Biochemist: The target is a discoidin domain-containing protein from Comamonadaceae: MAAVRLGHTERVQRYAVTSSFDQVPRDPKDWQFQGSNDGSTWTTLDTQSDQAFAKRVELKTYAIANPASYRYYRLKITANNGDDTFTDLSELGLLFSRPQ

The starting antibody Fv is: VH: QVQLKQSGPGLVQPSQSLSITCTVSGFSLTNHLVHWVRQSPGKGLEWLGVILNEEDTYYNTPFTSRLSINKDNSKSQVFFKMNSLQSNDTAIYYCARSNRYSPYALDYWGQGTLVTVSA VL: DILLTQSPVILSVSPGERVSFSCRASQSVFMFFHWYQQRTNGSPRLLIKYLSTLADGIPSRFSGSGSGTDFTLSINSVESEDIADYYCQQYGNDPITFGAGTKLELK

Backbone model:
Amino acid sequence: MAAVRLGHTERVQRYAVTSSFDQVPRDPKDWQFQGSNDGSTWTTLDTQSDQAFAKRVELKTYAIANPASYRYYRLKITANNGDDTFTDLSELGLLFSRPQ
Amino acid sequence: QVQLKQSGPGLVQPSQSLSITCTVSGFSLTNHLVHWVRQSPGKGLEWLGVILNEEDTYYNTPFTSRLSINKDNSKSQVFFKMNSLQSNDTAIYYCARSNRYSPYALDYWGQGTLVTVSA
Amino acid sequence: DILLTQSPVILSVSPGERVSFSCRASQSVFMFFHWYQQRTNGSPRLLIKYLSTLADGIPSRFSGSGSGTDFTLSINSVESEDIADYYCQQYGNDPITFGAGTKLELK
């Protein structure tokens, strides 16, 4: 699971997941991208299944259909690409518009 | 103490090949990425490519046909080769590293190799 | 490729002044946005990573901010050792690109 805490709330419109240096079976496959304002109650903003990374440190981007403003964002990974023990990623990135 | 030390020729004739060796110390090539970036007055800083492993080497699109990056982990060396140089390839060439969790943040750079291609 | 436009080309300031460097992207970019310092005859040095995180050993007078297409590097009180060129960098699903730089000089 990867998480980002912001200094104030932001409306995230897209997010990016970067595959790790490690071997493919450790890559995230299934996940929920979630937002929260209190760090305890989470709203799912995007759900992805059967994702695959063609190369190491590959950046893949995803749109959020209904963006809203949150202080916390996380990637809740529910399956990897075959590793029994580890799930790994290099980066979780956010793209947000200028706040009003 | 992290260091990247570069060697290679400074003056190159047109259509010749450029070879630069980046020798690293203070970290393992098996756990870090090494990037190549050049700097010229006309184009500024340009990213050229990156090597993670010999099977995982990626090049900026304009350079794919003439750029080759390789490494030898046991010698702590990364090898840069670029073919068919022309005058607009005159630049300072850098190797730079990044770690696996910040793969595009180039935290340590070599001293640079000035490459001049005769007109 | 994402174009990064830095302005102004040159900033002339006196020691102790606050200064800000602007970098504008040709399209919205992720928080994968970094700043580098390059002193005369030196190599680039990582200054700020991920918009606002100071790299190791960087003084707290440096700060970064921004989102979308507009990014700012600030020095809250310029010192003589800060005389250098400053470059912004982005990466997304396109190749890494850098701005053309802003030169900081003393009056």
């Amino acid at each position: 699971m990867a998480a980002v805490r912001l200094g104030h709330t932001e409306r995230v419109q897209r997010y990016a997941v970067t595959s790790s240096f490690d071997q493919v079976p450790r890559d995230p496959k299934d996940w929920q991208f979630q937002g929260s304002n209190d760090g305890s109650t989470w709203t799912t903003l995007d759900t992805q299944s059967d994702q695959a990374f063609a190369k190491r440190v590959e950046l893949k981007t995803y749109a959020i259909a209904n963006p809203a403003s949150y202080r916390y964002y996380r990637l809740k990974i529910t399956a990897n690409n075959g590793d029994d023990t580890f799930t790994d990623l290099s980066e979780l990135g956010l793209l947000f518009s200028r706040p009003q | 103490q992290v260091q990247l030390k570069q060697s290679g020729p400074g003056l190159v004739q047109p259509s010749q090949s450029l070879s630069i060796t980046c020798t690293v110390s203070g970290f393992s090539l098996t756990n870090h990425l090494v990037h190549w970036v050049r700097q010229s007055p006309g184009k500024g800083l340009e990213w050229l490519g990156v090597i993670l492993n010999e099977e995982d080497t990626y090049y900026n699109t304009p350079f794919t046909s003439r750029l080759s990056i390789n490494k030898d982990n046991s010698k702590s060396q990364v090898f840069f080769k670029m073919n068919s140089l022309q005058s607009n390839d005159t630049a300072i060439y850098y190797c730079a590293r990044s770690n696996r969790y910040s793969p595009y943040a180039l935290d340590y750079w070599g001293q640079g190799t000035l490459v001049t291609v005769s007109a | 490729d994402i174009l990064l436009t830095q302005s102004p080309v040159i900033l002339s300031v006196s020691p102790g002044e606050r200064v800000s460097f602007s970098c504008r992207a040709s399209q919205s970019v992720f928080m994968f946005f970094h700043w580098y310092q390059q002193r005369t005859n030196g190599s680039p040095r990582l200054l700020i990573k991920y918009l606002s995180t100071l790299a190791d050993g960087i003084p707290s007078r440096f700060s970064g901010s921004g989102s979308g297409t507009d990014f700012t590097l600030s020095i809250n009180s310029v010192e003589s050792e800060d005389i250098a060129d400053y470059y912004c960098q982005q990466y997304g699903n396109d190749p890494i690109t850098f701005g053309a730089g802003t030169k900081l000089e003393l009056k």

Structural biologist: All the structures and binding effects we discuss are computed predictions, not experimental measurements.

Biochemist: Numbering each chain sequentially, what does light-chain L51->H do?

Structural biologist: Predicted binding is weaker. This CDR-L2 leucine only grazes the target's F96, and the variant has no reliable pose, so the contacts don't explain the loss.

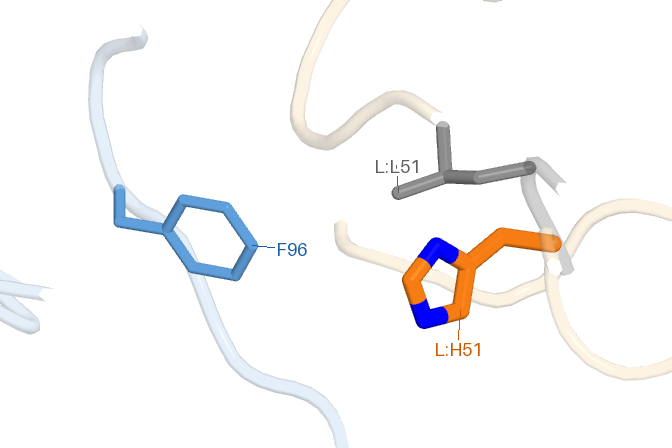
Light-chain L51->H beside target F96, with the old side chain gray, the new one orange and target residues blue. Here and below, any dashes link polar atoms that lie close in one sampled model; the description keeps to bonds found in a majority of the models.

Biochemist: What about heavy-chain L52->F + light-chain Y91->H?

Structural biologist: The modelled interaction gets much weaker. The leucine, in CDR-H2, rests against target F21, R56 and V57, while the tyrosine, in CDR-L3, hydrogen-bonds to target E91. Crowding or loss of that bond could be responsible, but the variant's placement is uncertain and neither mutation is isolated.

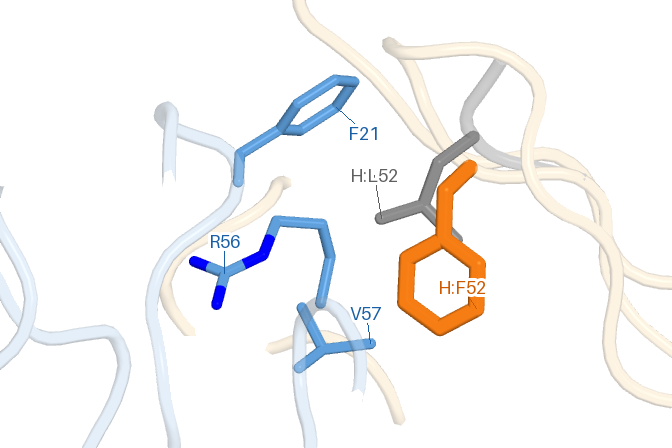
Heavy-chain L52->F overlaid on the earlier pose, with target F21, R56 and V57.

Biochemist: And heavy-chain Y104->V?

Structural biologist: Predicted binding is far weaker. This CDR-H3 tyrosine hydrogen-bonds to the backbone of target V57. There is no dependable new pose, but valine may be too short to reach that residue.

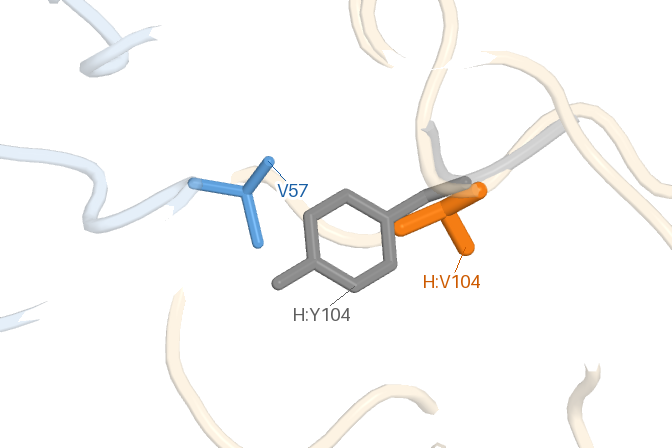
Heavy-chain Y104->V overlaid on the earlier pose, with target V57.

Biochemist: How does light-chain Y50->E fare?

Structural biologist: It greatly weakens the modelled interaction. The CDR-L2 tyrosine lies against target E91 and hydrogen-bonds to it. The new contacts are uncertain, though a glutamate facing another glutamate would probably be repelled.

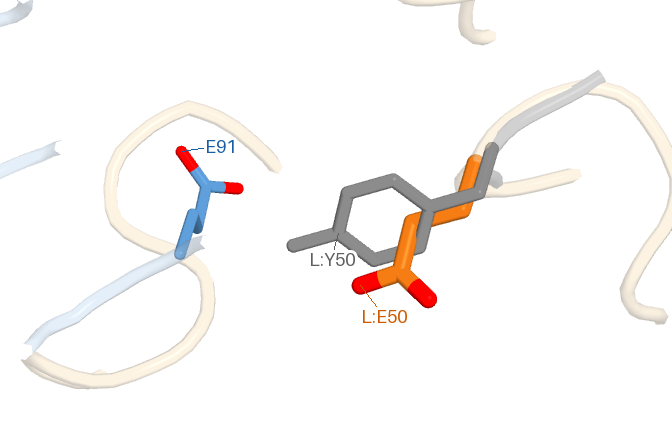
Light-chain Y50->E overlaid on the earlier pose, with target E91.

Biochemist: What happens with heavy-chain L52->Y + R100->Y?

Structural biologist: Predicted binding is much weaker, so the starting design remains the running best. The CDR-H3 arginine touches target F21, forms a salt bridge with target D22 and bonds through its backbone to target S90. Tyrosine removes that charge, and at position 52 may crowd the patch leucine occupies. Without a trustworthy pose, I can't apportion the blame.

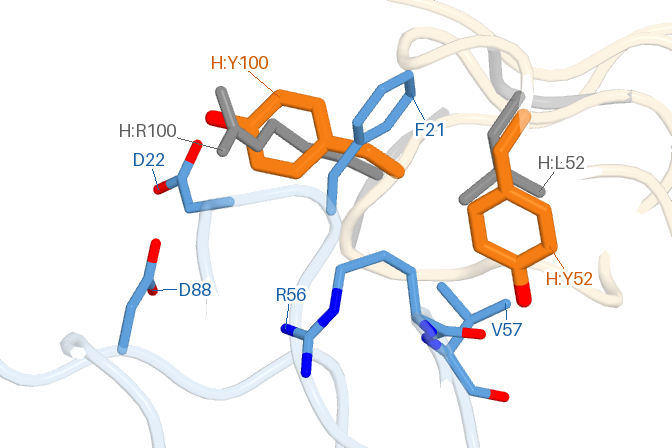
Heavy-chain L52->Y + R100->Y overlaid on the earlier pose, with target F21, D22, R56, V57 and D88.

Biochemist: And heavy-chain Y104->F?

Structural biologist: The modelled interaction gets stronger, making this the running best. Dropping the hydroxyl trades the hydrogen bond to target V57 for nonpolar contact with it. Given the valine result, the ring seems to matter more than the hydroxyl. Elsewhere, heavy-chain D56 gains a hydrogen bond to the backbone of target R56, while heavy-chain L33 loses contact with target V57.

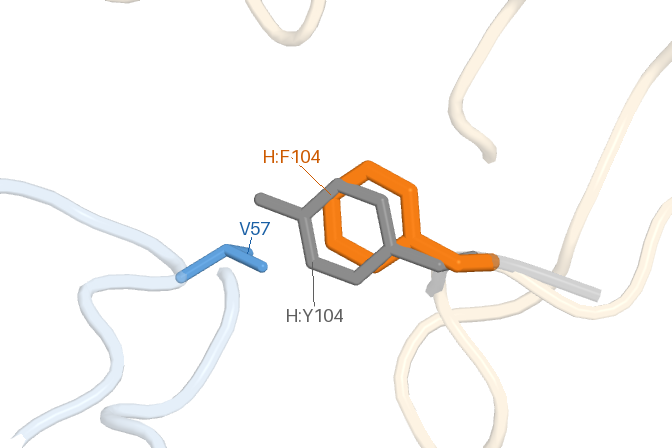
Heavy-chain Y104->F beside target V57.

Biochemist: What does heavy-chain L52->V + T57->R do on that background?

Structural biologist: Predicted binding is stronger, and both CDR-H2 mutations carry forward. Valine touches target F21, R56 and V57, whereas leucine in the preceding design misses V57. Threonine has no steady contact, but the arginine hydrogen-bonds to target K55 through its own backbone, so this isn't charge pairing. Heavy-chain Y58 also gains packing and a hydrogen bond at target V57. The loop may sit better against the target, though neither mutation can take sole credit.

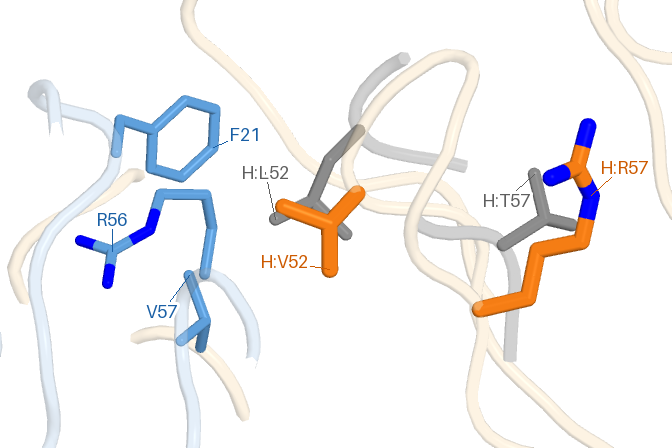
Heavy-chain L52->V + T57->R with target F21, R56 and V57.

Biochemist: How about heavy-chain N53->W + light-chain Y91->K?

Structural biologist: That pair makes predicted binding far weaker. In CDR-H2, asparagine only brushes target R56, while tryptophan settles against target F21 and D22. However, nearby heavy-chain V52 and D56 lose contacts along target residues 55 to 57. The lysine also gives up tyrosine's hydrogen bond to target E91 and scarcely reaches target L59. These losses plausibly outweigh the new packing.

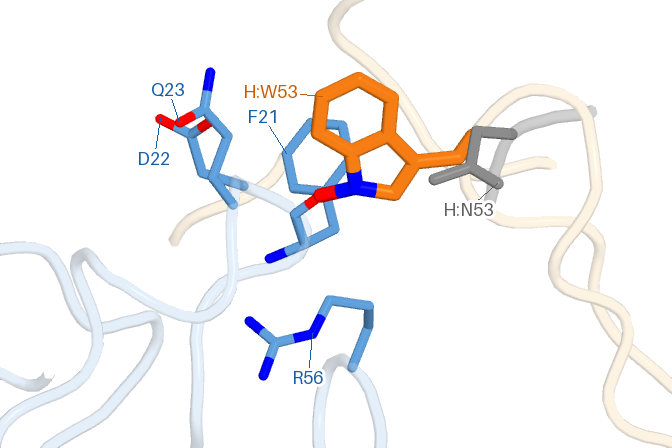
Heavy-chain N53->W, with the old binder overlaid on the new pose, near target F21, D22, Q23 and R56.

Biochemist: What comes of heavy-chain F104->W + light-chain V29->A?

Structural biologist: The modelled interaction gets weaker. Tryptophan presses against target V57, which phenylalanine only skims in the running best, but heavy-chain R57 loses its bond to target K55 and CDR-H2 sheds some packing. In CDR-L1, alanine loses valine's faint touch on target F96. The larger ring may disturb its neighbours, although the alanine could contribute too.

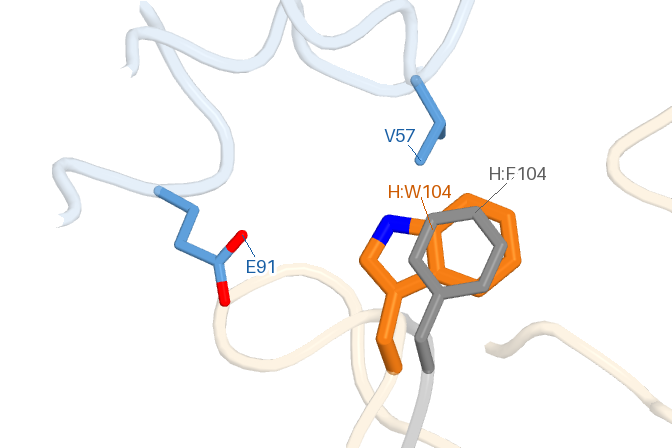
Heavy-chain F104->W with target V57 and E91.

Biochemist: And the trial with heavy-chain Y58->Q + light-chain N93->Q?

Structural biologist: Predicted binding is weaker. The tyrosine lies against target K55 and V57 and hydrogen-bonds to the target backbone at R56, V57 and E58. Glutamine keeps the R56 and V57 bonds but loses the packing, which suggests the ring is useful. Heavy-chain R57 again loses its bond, and the CDR-L3 mutation removes a marginal contact with target L95.

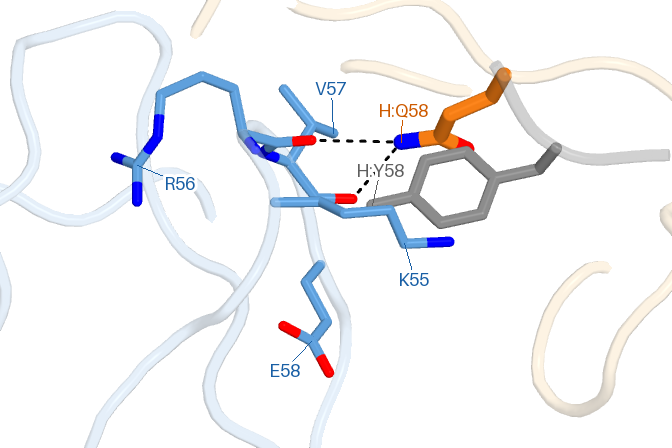
Heavy-chain Y58->Q with target K55, R56, V57 and E58.

Biochemist: What about heavy-chain Y58->R + light-chain S28->D?

Structural biologist: Here too the modelled interaction weakens. Arginine keeps the bond to the backbone of target V57, but loses the ring's packing and puts positive charge near target K55, whose bond with heavy-chain R57 disappears. In CDR-L1, aspartate touches target L95 as serine does. I suspect the arginine, though the trial doesn't isolate it.

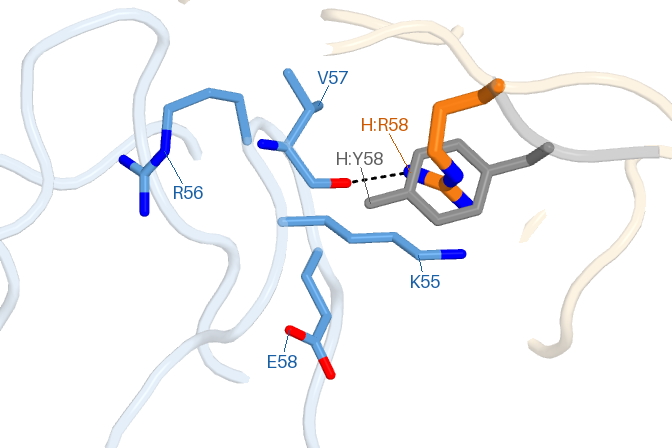
Heavy-chain Y58->R with target K55, R56, V57 and E58.

Biochemist: How does light-chain Y91->R + D94->T fare?

Structural biologist: Predicted binding is stronger, and both mutations join the running best. Arginine preserves the packing against target L59 and replaces the hydrogen bond to target E91 with a salt bridge. Lysine makes no such bridge in its trial, so arginine's reach and shape may matter as well as its charge. Neither residue at light-chain 94 has a steady contact, but removing a negative charge could still help.

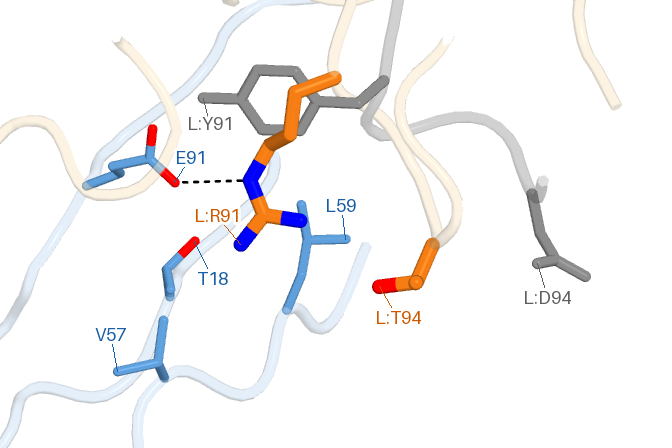
Light-chain Y91->R + D94->T with target T18, V57, L59 and E91.

Biochemist: And heavy-chain N31->S?

Structural biologist: Predicted binding is essentially unchanged, and the mutation isn't kept. Either side chain at this CDR-H1 position only grazes target F21.

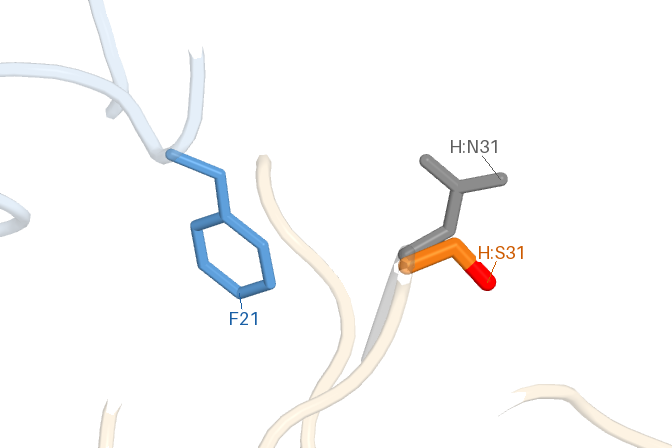
Heavy-chain N31->S beside target F21.

Biochemist: What does heavy-chain H32->S + light-chain L51->I do?

Structural biologist: The modelled interaction gets weaker. Serine, like histidine, hardly meets target F21, and isoleucine loses the faint contact with target F96. Contacts shift both ways elsewhere, with heavy-chain Y58 losing its bond to target V57, but no clear cause emerges.

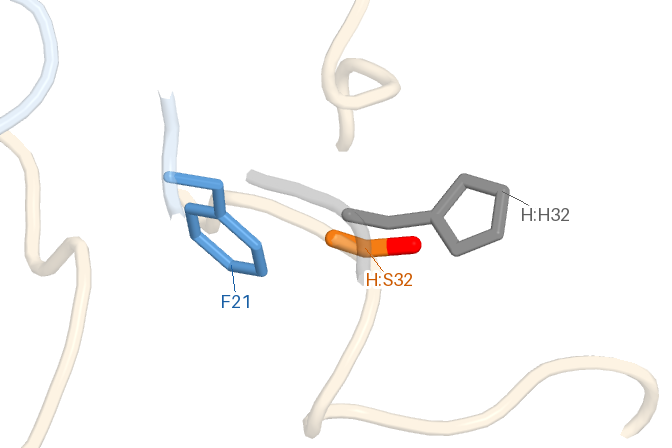
Heavy-chain H32->S beside target F21.

Biochemist: What about heavy-chain R100->Q?

Structural biologist: The modelled interaction stays about the same, so arginine remains. Glutamine loses the salt bridges to target D22 and D88 but retains the packing against target F21 and the backbone bond to target S90. Those bridges apparently add little, perhaps because water competes for the charges.

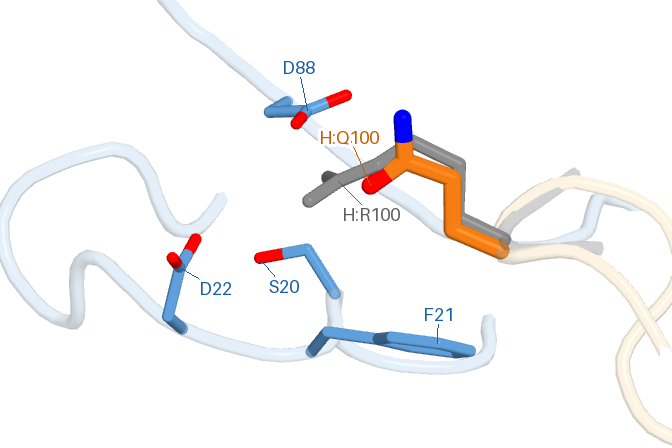
Heavy-chain R100->Q with target S20, F21, D22 and D88.

Biochemist: Which design is best overall?

Structural biologist: The one carrying heavy-chain L52->V + T57->R + Y104->F and light-chain Y91->R + D94->T. Its predicted binding is far stronger than the starting design's, and its interface is modelled with confidence: VH: QVQLKQSGPGLVQPSQSLSITCTVSGFSLTNHLVHWVRQSPGKGLEWLGVIVNEEDRYYNTPFTSRLSINKDNSKSQVFFKMNSLQSNDTAIYYCARSNRYSPFALDYWGQGTLVTVSA VL: DILLTQSPVILSVSPGERVSFSCRASQSVFMFFHWYQQRTNGSPRLLIKYLSTLADGIPSRFSGSGSGTDFTLSINSVESEDIADYYCQQRGNTPITFGAGTKLELK

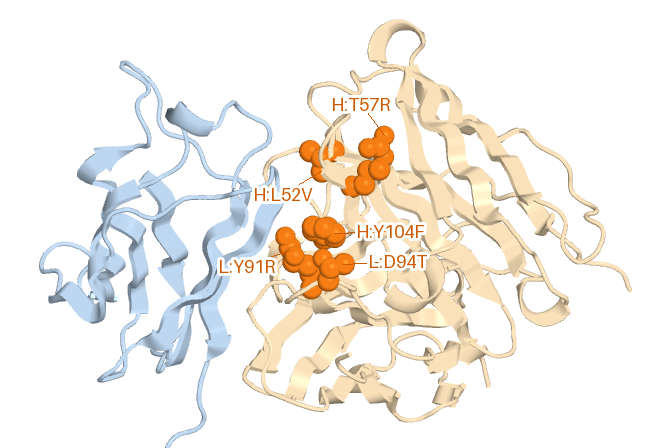
The final complex, with the target pale blue, the binder pale orange and side chains that differ from the start as orange spheres.

Biochemist: So what does this target want from a binder?

Structural biologist: Along target K55 to V57, the predictions favor backbone hydrogen bonds and well-sized packing groups: a compact valine at heavy-chain 52, together with heavy-chain D56, R57 and aromatic Y58, plus phenylalanine at heavy-chain 104. At target E91, they favor a hydrogen-bonding tyrosine at light-chain 50 and a salt-bridging arginine at light-chain 91. Heavy-chain 100 lies against target F21 but needn't be charged. Light-chain F30, M31 and F32 provide broad hydrophobic contact across the target's strands, though no trial tests them.

The predictions disfavor an acid facing target E91, valine at heavy-chain 104 and histidine at light-chain 51. Less certainly, because the mutations come in pairs, they also argue against aromatics at heavy-chain 52, tryptophan at heavy-chain 104 and losing the ring at heavy-chain 58.